# Designing a minibinder for the cyclic nucleotide-binding protein of Oleiphilus messinensis

Target sequence: MAQILDKTSWANDFSWEQILKLCRYFDYHEIVGGTVVFEQGSTEREMGVLISGVLSVLRTEGGQEFKLVQLRPPQTFGEIALIDGQPRSAKAVAVDDVVYLAIRKAQLDKLVNDHPLIAYKLMWKISLLLSQRLRQTSSKLVEYLDQ

Starting binder: GPPATADDEGTEEDDEERYKLQLARAENVGVEDLEELQREVLAYYKRMARRRRRAGTTAGLEEQRELVILVSLRVFFQ

Predicted starting complex, target first:
Amino acid sequence: MAQILDKTSWANDFSWEQILKLCRYFDYHEIVGGTVVFEQGSTEREMGVLISGVLSVLRTEGGQEFKLVQLRPPQTFGEIALIDGQPRSAKAVAVDDVVYLAIRKAQLDKLVNDHPLIAYKLMWKISLLLSQRLRQTSSKLVEYLDQ
Amino acid sequence: GPPATADDEGTEEDDEERYKLQLARAENVGVEDLEELQREVLAYYKRMARRRRRAGTTAGLEEQRELVILVSLRVFFQ
Repeated sequence: MAQILDKTSWANDFSWEQILKLCRYFDYHEIVGGTVVFEQGSTEREMGVLISGVLSVLRTEGGQEFKLVQLRPPQTFGEIALIDGQPRSAKAVAVDDVVYLAIRKAQLDKLVNDHPLIAYKLMWKISLLLSQRLRQTSSKLVEYLDQ
Repeated sequence: GPPATADDEGTEEDDEERYKLQLARAENVGVEDLEELQREVLAYYKRMARRRRRAGTTAGLEEQRELVILVSLRVFFQ
């Protein structure tokens, strides 16, 4: 019994009441293909969760535009800028019609104040995603340096 | 008149009943069905928004949009 309860990750299992509260801190966005979601260099402290459609992430260097990655549901974007407030290093453009949810830093701060356990679970998820990216980036760097 | 088809369930009473059913599903649906429910509630919201725009009203749209957010967050956290 105790092992079963420990394996029911509380971080992955929001109660109905917790989910109802959490959703009030997110905004719904619907955009058409070709729309720029955020520009390279912009400073909005906001992250998004992709619900439908595809985003293309592009970076301009030396007058040349490079396609870095495409994002598909349920992938996220902008969590680093949400956390550290630094200018975005790339732009995101909708490839087709996109629906995404967004939370701004101000709403995250309200969530932390109003519902700290819910905020903890959200930040744990964000931390996990960042950790996964760091491992992937580190592996790519090792491969590059071995050439 | 004749009963509406599923695509023509556009009265405010029909939308309210559908919202209640979708909300109950969102509370009780298993993980493997959440993504299907997400697609269903999103598609319905878009159809409802078109009908309400033609009718010049926003009745029920905010509640249905919140349901899209709620189900989508459940998918994100699974």

All structures here are modeled, and every effect on binding is a prediction rather than a measurement.

## Leu70Ala

Problem: Will the target be bound less tightly after the binder mutation Leu70Ala?

Solution: No, far more tightly, the prediction says. In the binder's third helix, Leu70 rests against target Trp16, Ile19 and Leu20. Alanine keeps Trp16 and trades the other two for Cys23, while binder Leu67 now reaches Trp16. The smaller side chain probably lets the helix settle more comfortably. This candidate becomes the parent sequence.

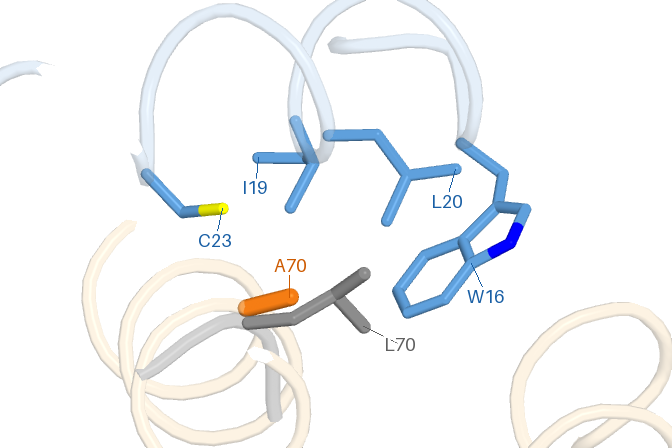
Leu70Ala beside target Trp16, Ile19, Leu20 and Cys23, with the old side chain gray, the new one orange and target residues blue. The close-ups each come from a single predicted structure, whose polar contacts are dashed; the text goes by what most predictions agree on, which may be fewer bonds.

## Arg18Ala

Problem: How would Arg18Ala change engagement with the target?

Solution: Predicted engagement is essentially unchanged. Neither side chain at this first-helix position makes lasting target contact, although binder Leu73 loses touch with target Ile19. The parent sequence stays.

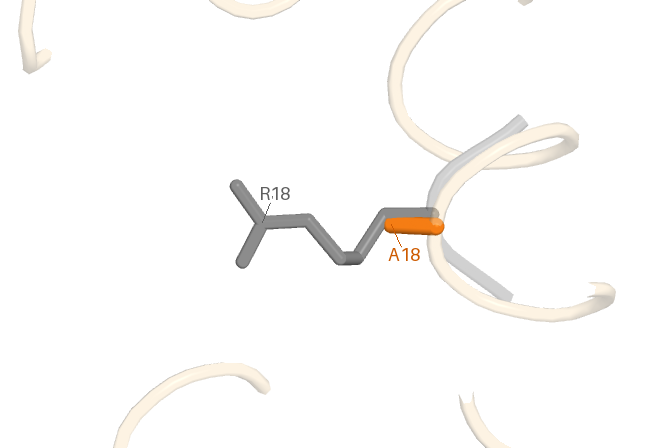
Arg18Ala, with no target residue near enough to show.

## Thr58Ser

Problem: Is Thr58Ser an upgrade?

Solution: No, a predicted downgrade. Neither residue in this binder loop touches the target consistently, so contacts do not explain the decline. Threonine stays.

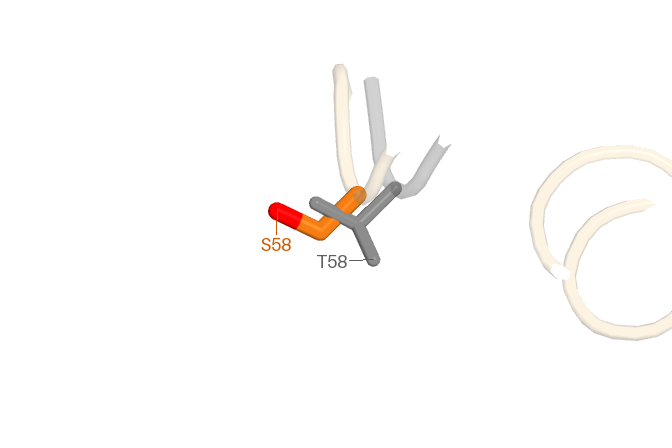
Thr58Ser, with no target residue in range.

## Ala26Asn, Glu27Leu, Leu42Glu, Leu73Phe

Problem: Should these mutations go into affinity maturation?

Solution: No; they are predicted to undermine binding severely, and no reliable complex emerges. In the parent sequence, binder Ala26 and Glu27 touch target Trp16, Leu42 meets target Tyr28 and Val99, and Leu73 sits among target Ile19, Leu22, Cys23, Phe26 and Leu101. Charge at 42 or bulk at 73 could disrupt this packing, but their effects cannot be separated.

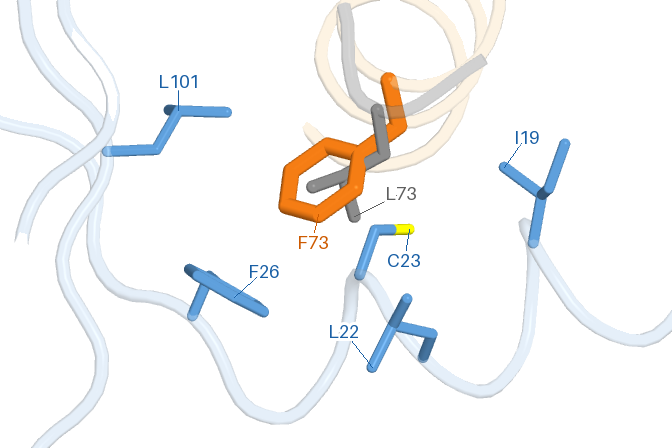
Leu73Phe among target Ile19, Leu22, Cys23, Phe26 and Leu101.

## Arg65His, Val68Phe, Phe76Tyr, Phe77Leu

Problem: Should I expect these mutations to boost binding?

Solution: No, expect a steep decline. Binder positions 65 and 68 still touch target Tyr28. Tyr76 keeps target Val49 and Thr76 but loses Leu129 and Lys125, including the hydrogen bond from the binder backbone to that lysine. Leu77 keeps target Phe14 and Lys125 but loses Ile19, Leu22 and Leu122. The helix end seems less well anchored, though no single mutation can be blamed.

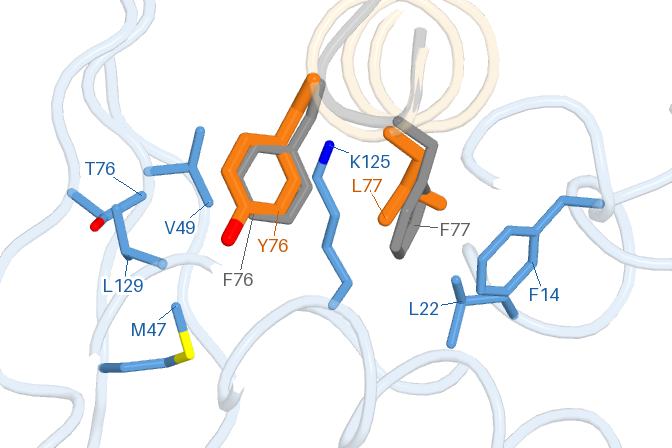
Phe76Tyr and Phe77Leu near target Phe14, Val49, Thr76, Lys125 and Leu129.

## Leu23Asp, Glu27Gln, Val68Ile, Gln78Glu

Problem: Will these mutations leave the target less tightly bound?

Solution: Yes, far less tightly in the prediction, with no dependable placement of the binder. Binder Leu23 and Glu27 originally flank target Trp16, Val68 meets target Tyr28, and Gln78 grazes target Lys125. Aspartate may be a poor partner for the tryptophan ring, but it is not tested alone.

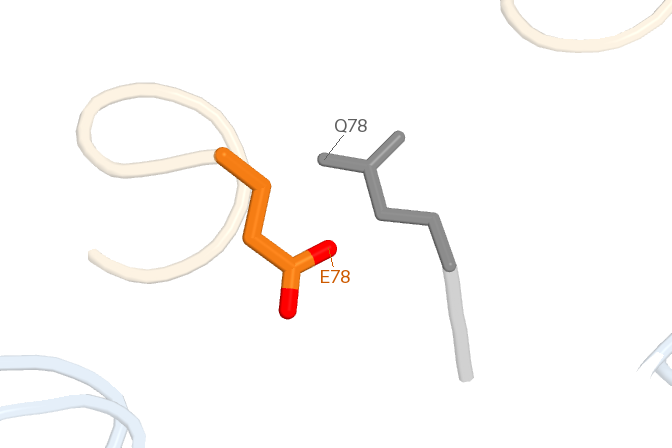
Gln78Glu overlaid on the parent pose, with no target residue close enough to draw.

## Gln38Arg, Ala70Gly, Leu73Tyr, Arg74Ser

Problem: How would these mutations change engagement?

Solution: They greatly weaken predicted engagement and leave the pose uncertain. Binder Gln38 only brushes target Ile51, but the other three positions cover the target helix bearing Trp16, Ile19 and Cys23. Glycine could loosen the binder helix, tyrosine adds a hydroxyl among nonpolar groups, and serine has little reach. Any of these might contribute.

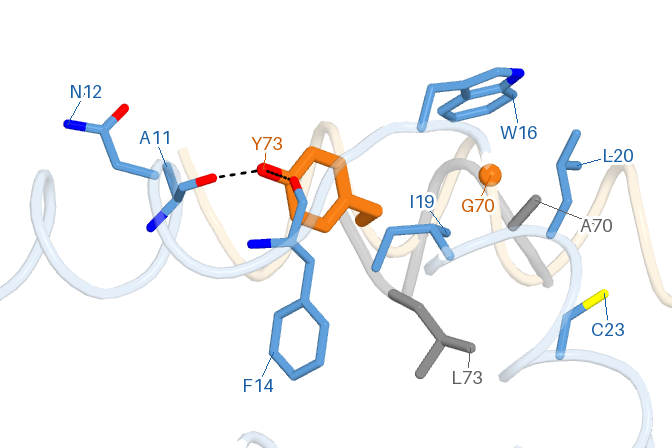
Leu73Tyr and Ala70Gly near target Phe14, Trp16, Ile19, Leu20 and Cys23.

## Gln38Trp

Problem: Is Gln38Trp an upgrade?

Solution: No, a large predicted downgrade. Tryptophan in the second helix turns a glancing contact with target Ile51 into real packing. However, binder Leu42 loses target Val99 and binder Leu73 loses target Ile19, suggesting that the bulky ring shifts the binder.

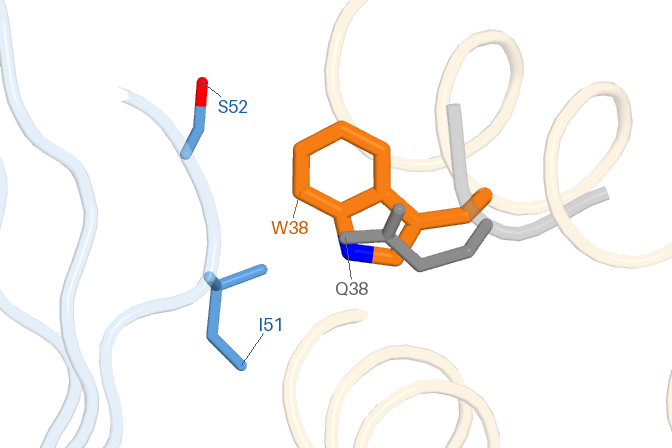
Gln38Trp beside target Ile51 and Ser52.

## Arg74Val

Problem: Should Arg74Val go into affinity maturation?

Solution: No; it seems to undermine predicted binding badly. Binder Arg74 lies against target Trp16 and Ile19, whereas the valine candidate has no trustworthy pose. Valine is short and a poorer helix former, so it probably cannot replace that packing.

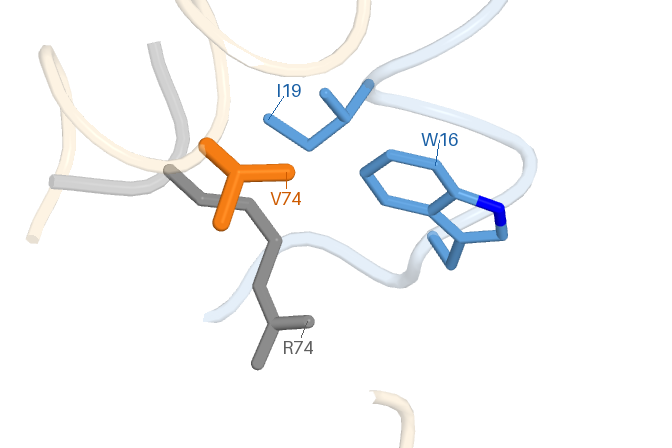
Arg74Val overlaid on the parent pose beside target Trp16 and Ile19.

## Arg74Lys

Problem: Should I expect Arg74Lys to boost binding?

Solution: No, expect a sharp decline. Lysine keeps the charge, retains target Trp16 and Ile19, and adds a hydrogen bond to the backbone of target Phe14, so the contacts do not account for the loss. With valine also faring poorly, arginine's flat guanidinium group may be what matters.

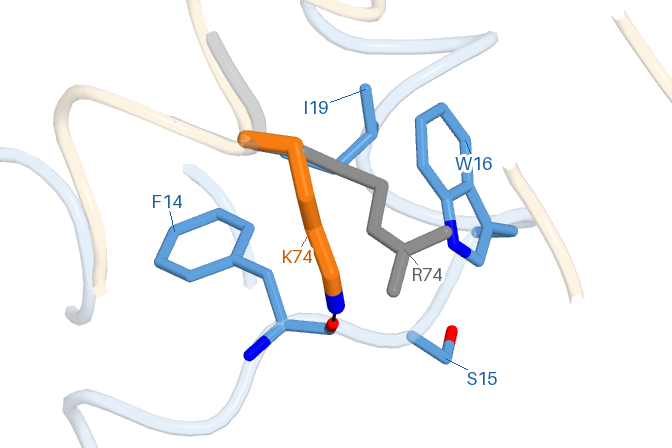
Arg74Lys beside target Phe14, Ser15, Trp16 and Ile19.

## Leu73Lys

Problem: Will the target be bound less tightly after Leu73Lys?

Solution: Yes, modeled binding is far weaker, and the binder cannot be placed reliably. Leucine fills the hydrophobic patch around target Leu22, Phe26 and Leu101, where burying a charge is probably costly.

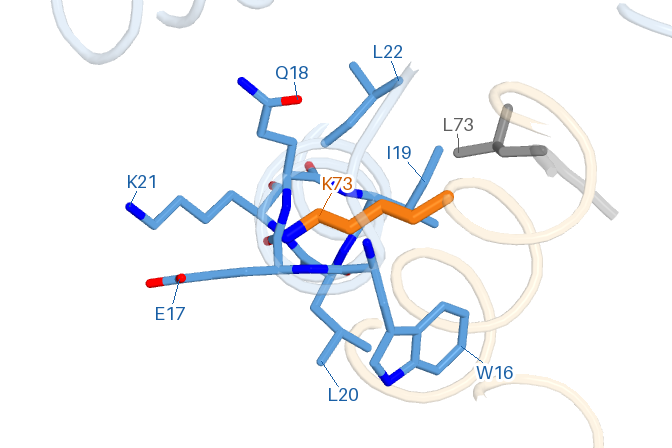
Leu73Lys overlaid on the parent pose, with target Trp16 through Leu22.

## Val68Leu

Problem: How would Val68Leu change engagement?

Solution: It leaves predicted engagement about the same. Leucine touches target Tyr28 as valine does, while binder Leu42 and Ile69 lose that ring. Either aliphatic residue seems acceptable, and the parent sequence keeps valine.

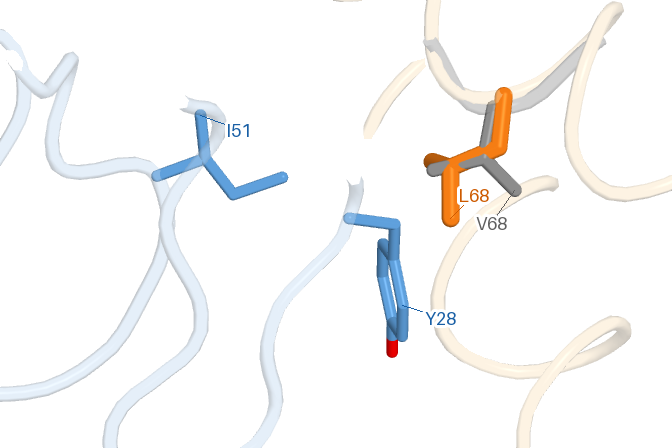
Val68Leu beside target Tyr28 and Ile51.

## Glu27Met, Leu67Trp, Ser72Trp, Phe77Ala

Problem: Is this combination an upgrade?

Solution: No, a major predicted downgrade, without a credible bound arrangement. In the parent sequence, binder Glu27 and Leu67 touch target Trp16, Ser72 touches target Ile51, and Phe77 reaches the patch around target Phe14 and Leu122. The tryptophans may crowd the interface while alanine leaves a gap.

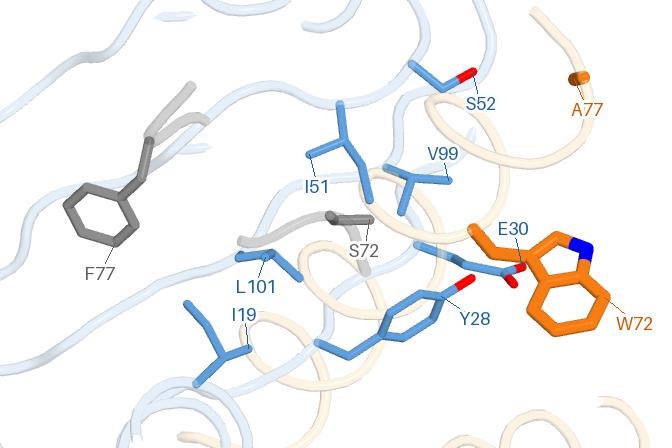
Phe77Ala and Ser72Trp overlaid on the parent pose, with target Ile19, Tyr28, Ile51 and Leu101.

## Pro2Arg, Gly30Asp, Thr58Ser, Ala70Leu

Problem: Should these mutations go into affinity maturation?

Solution: No; they appear to reduce predicted binding. The three loop positions make no persistent target contact. Restored Leu70 regains target Ile19 and Leu20, but binder Leu67 again loses target Trp16. The decline agrees with the individual comparisons at 58 and 70, both of which favor the parent's residues.

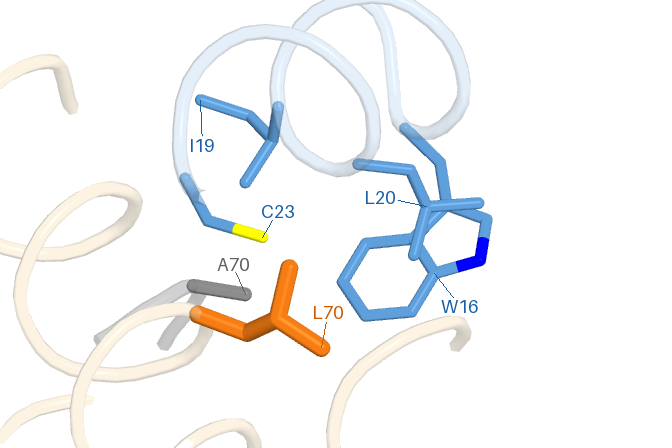
Ala70Leu beside target Trp16, Ile19, Leu20 and Cys23.

## Leu42Ala, Arg65Ala, Phe76Asn, Phe77Tyr

Problem: Should I expect this set to boost binding?

Solution: No, expect a large drop, with the pose unresolved. The alanines shorten two side chains that meet target Tyr28. The other mutations add polar groups where the binder's phenylalanines touch target Val49, Leu129, Phe14 and Leu122. Both regions may suffer.

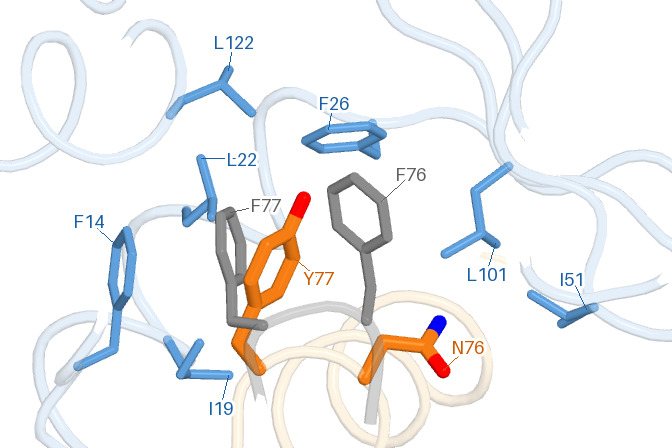
Phe77Tyr and Phe76Asn overlaid on the parent pose, with target Phe14, Leu22, Phe26 and Leu122.

## Arg65Val, Ala70Trp, Val71Leu, Ser72Met

Problem: Will these mutations leave the target less tightly bound?

Solution: Yes, much less tightly by prediction, and no convincing complex forms. In the parent sequence, binder Arg65 meets target Tyr28, Val71 skims target Trp16, and Ala70 and Ser72 face target Cys23 and Ile51, respectively. Tryptophan is a plausible misfit where alanine outperforms leucine, though this candidate does not isolate it.

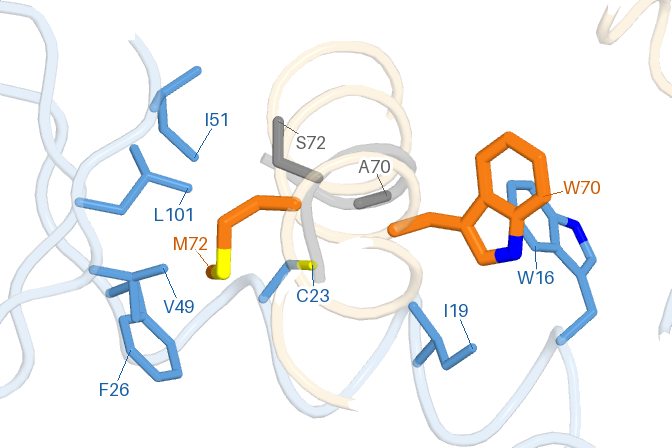
Ala70Trp and Ser72Met near target Trp16, Cys23, Phe26 and Ile51.

## Ala24Glu, Val31Pro, Glu66Leu, Phe77Leu

Problem: How would these mutations change engagement?

Solution: They strengthen predicted engagement. Binder positions 24 and 31 stay clear of the target. Glu66 only grazes target Cys23 and Arg24, whereas Leu66 nestles against both. Leu77 keeps target Phe14 and Lys125 but gives up Ile19, Leu22 and Leu122. The new packing at 66 may outweigh that loss, but credit belongs to the set, which becomes the parent sequence.

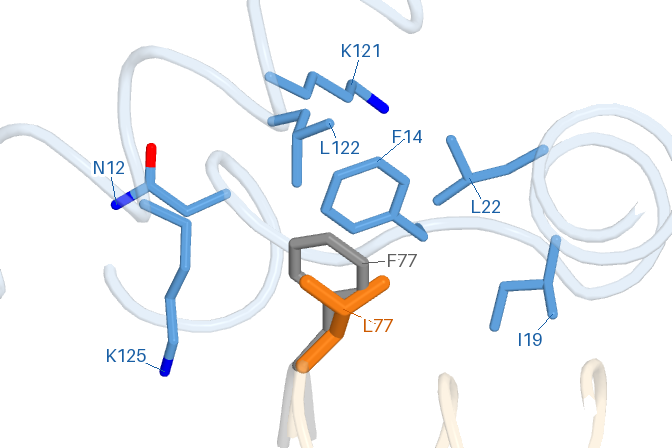
Phe77Leu near target Phe14, Ile19, Leu22, Leu122 and Lys125.

## Gln38Gly, Leu66Phe, Arg74Tyr, Phe76Leu

Problem: Is this set an upgrade?

Solution: No, a severe predicted downgrade that leaves the binder's placement in doubt. Besides altering contacts with target Ile51, Cys23 and Arg24, it removes binder Arg74 from target Trp16 and binder Phe76 from target Val49 and Leu129. Losing arginine is costly on its own and may contribute here.

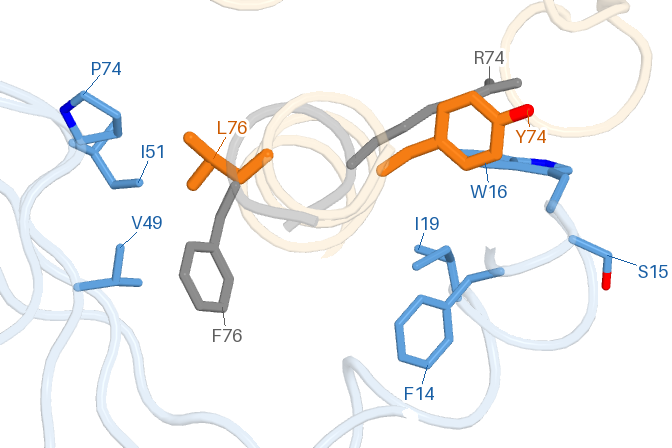
Phe76Leu and Arg74Tyr near target Phe14, Trp16, Ile19 and Val49.

## Ile69Trp

Problem: Should Ile69Trp go into affinity maturation?

Solution: No; it is predicted to undermine binding substantially. Tryptophan keeps isoleucine's contacts with target Cys23, Tyr28 and Leu101 but loses Phe26. Binder Val68 and Ala70 also lose target Tyr28 and Cys23, respectively. Although binder Gln38 gains a hydrogen bond to the target Ile51 backbone, the ring seems too large for this site.

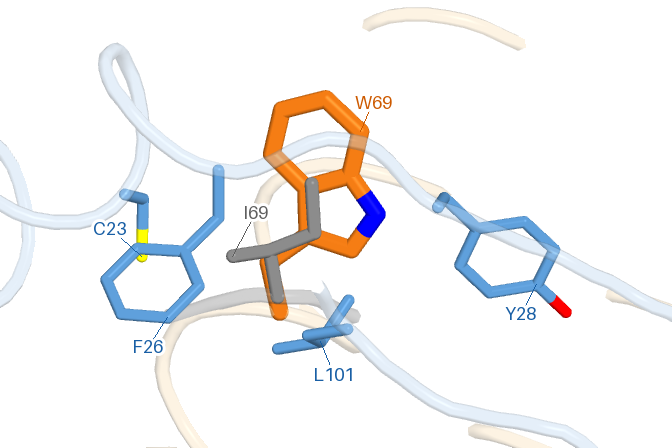
Ile69Trp among target Cys23, Phe26, Tyr28 and Leu101.

## What the predictions favor

The best design carries Ala24Glu, Val31Pro, Glu66Leu, Leu70Ala and Phe77Leu. It has a confidently modeled interface and far better predicted binding than the starting binder.

Final binder: GPPATADDEGTEEDDEERYKLQLERAENVGPEDLEELQREVLAYYKRMARRRRRAGTTAGLEEQRLLVIAVSLRVFLQ

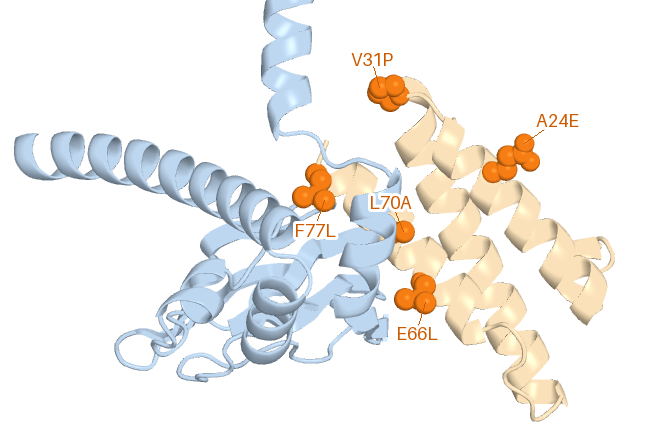
The final complex, with the target pale blue, the binder pale orange and side chains that differ from the start as orange spheres.

The binder's third helix carries most of the interface. The predictions favor small alanine at 70 against target Trp16 and Cys23, and arginine at 74 against target Trp16 and Ile19. Aliphatic Ile69 and Leu73 suit the hydrophobic patch around target Phe26 and Leu101, while valine or leucine at 68 can cover target Tyr28.

Binder Phe76, Leu42 and Leu66 are worth retaining against target Val49, Tyr28 and Cys23, respectively, although none is tested alone. Position 77 appears to accept leucine or phenylalanine beside target Phe14.

The predictions disfavor tryptophan at binder positions 38 and 69, lysine at 73, valine or lysine at 74, and serine at loop position 58. An extra contact or hydrogen bond does not by itself improve predicted binding.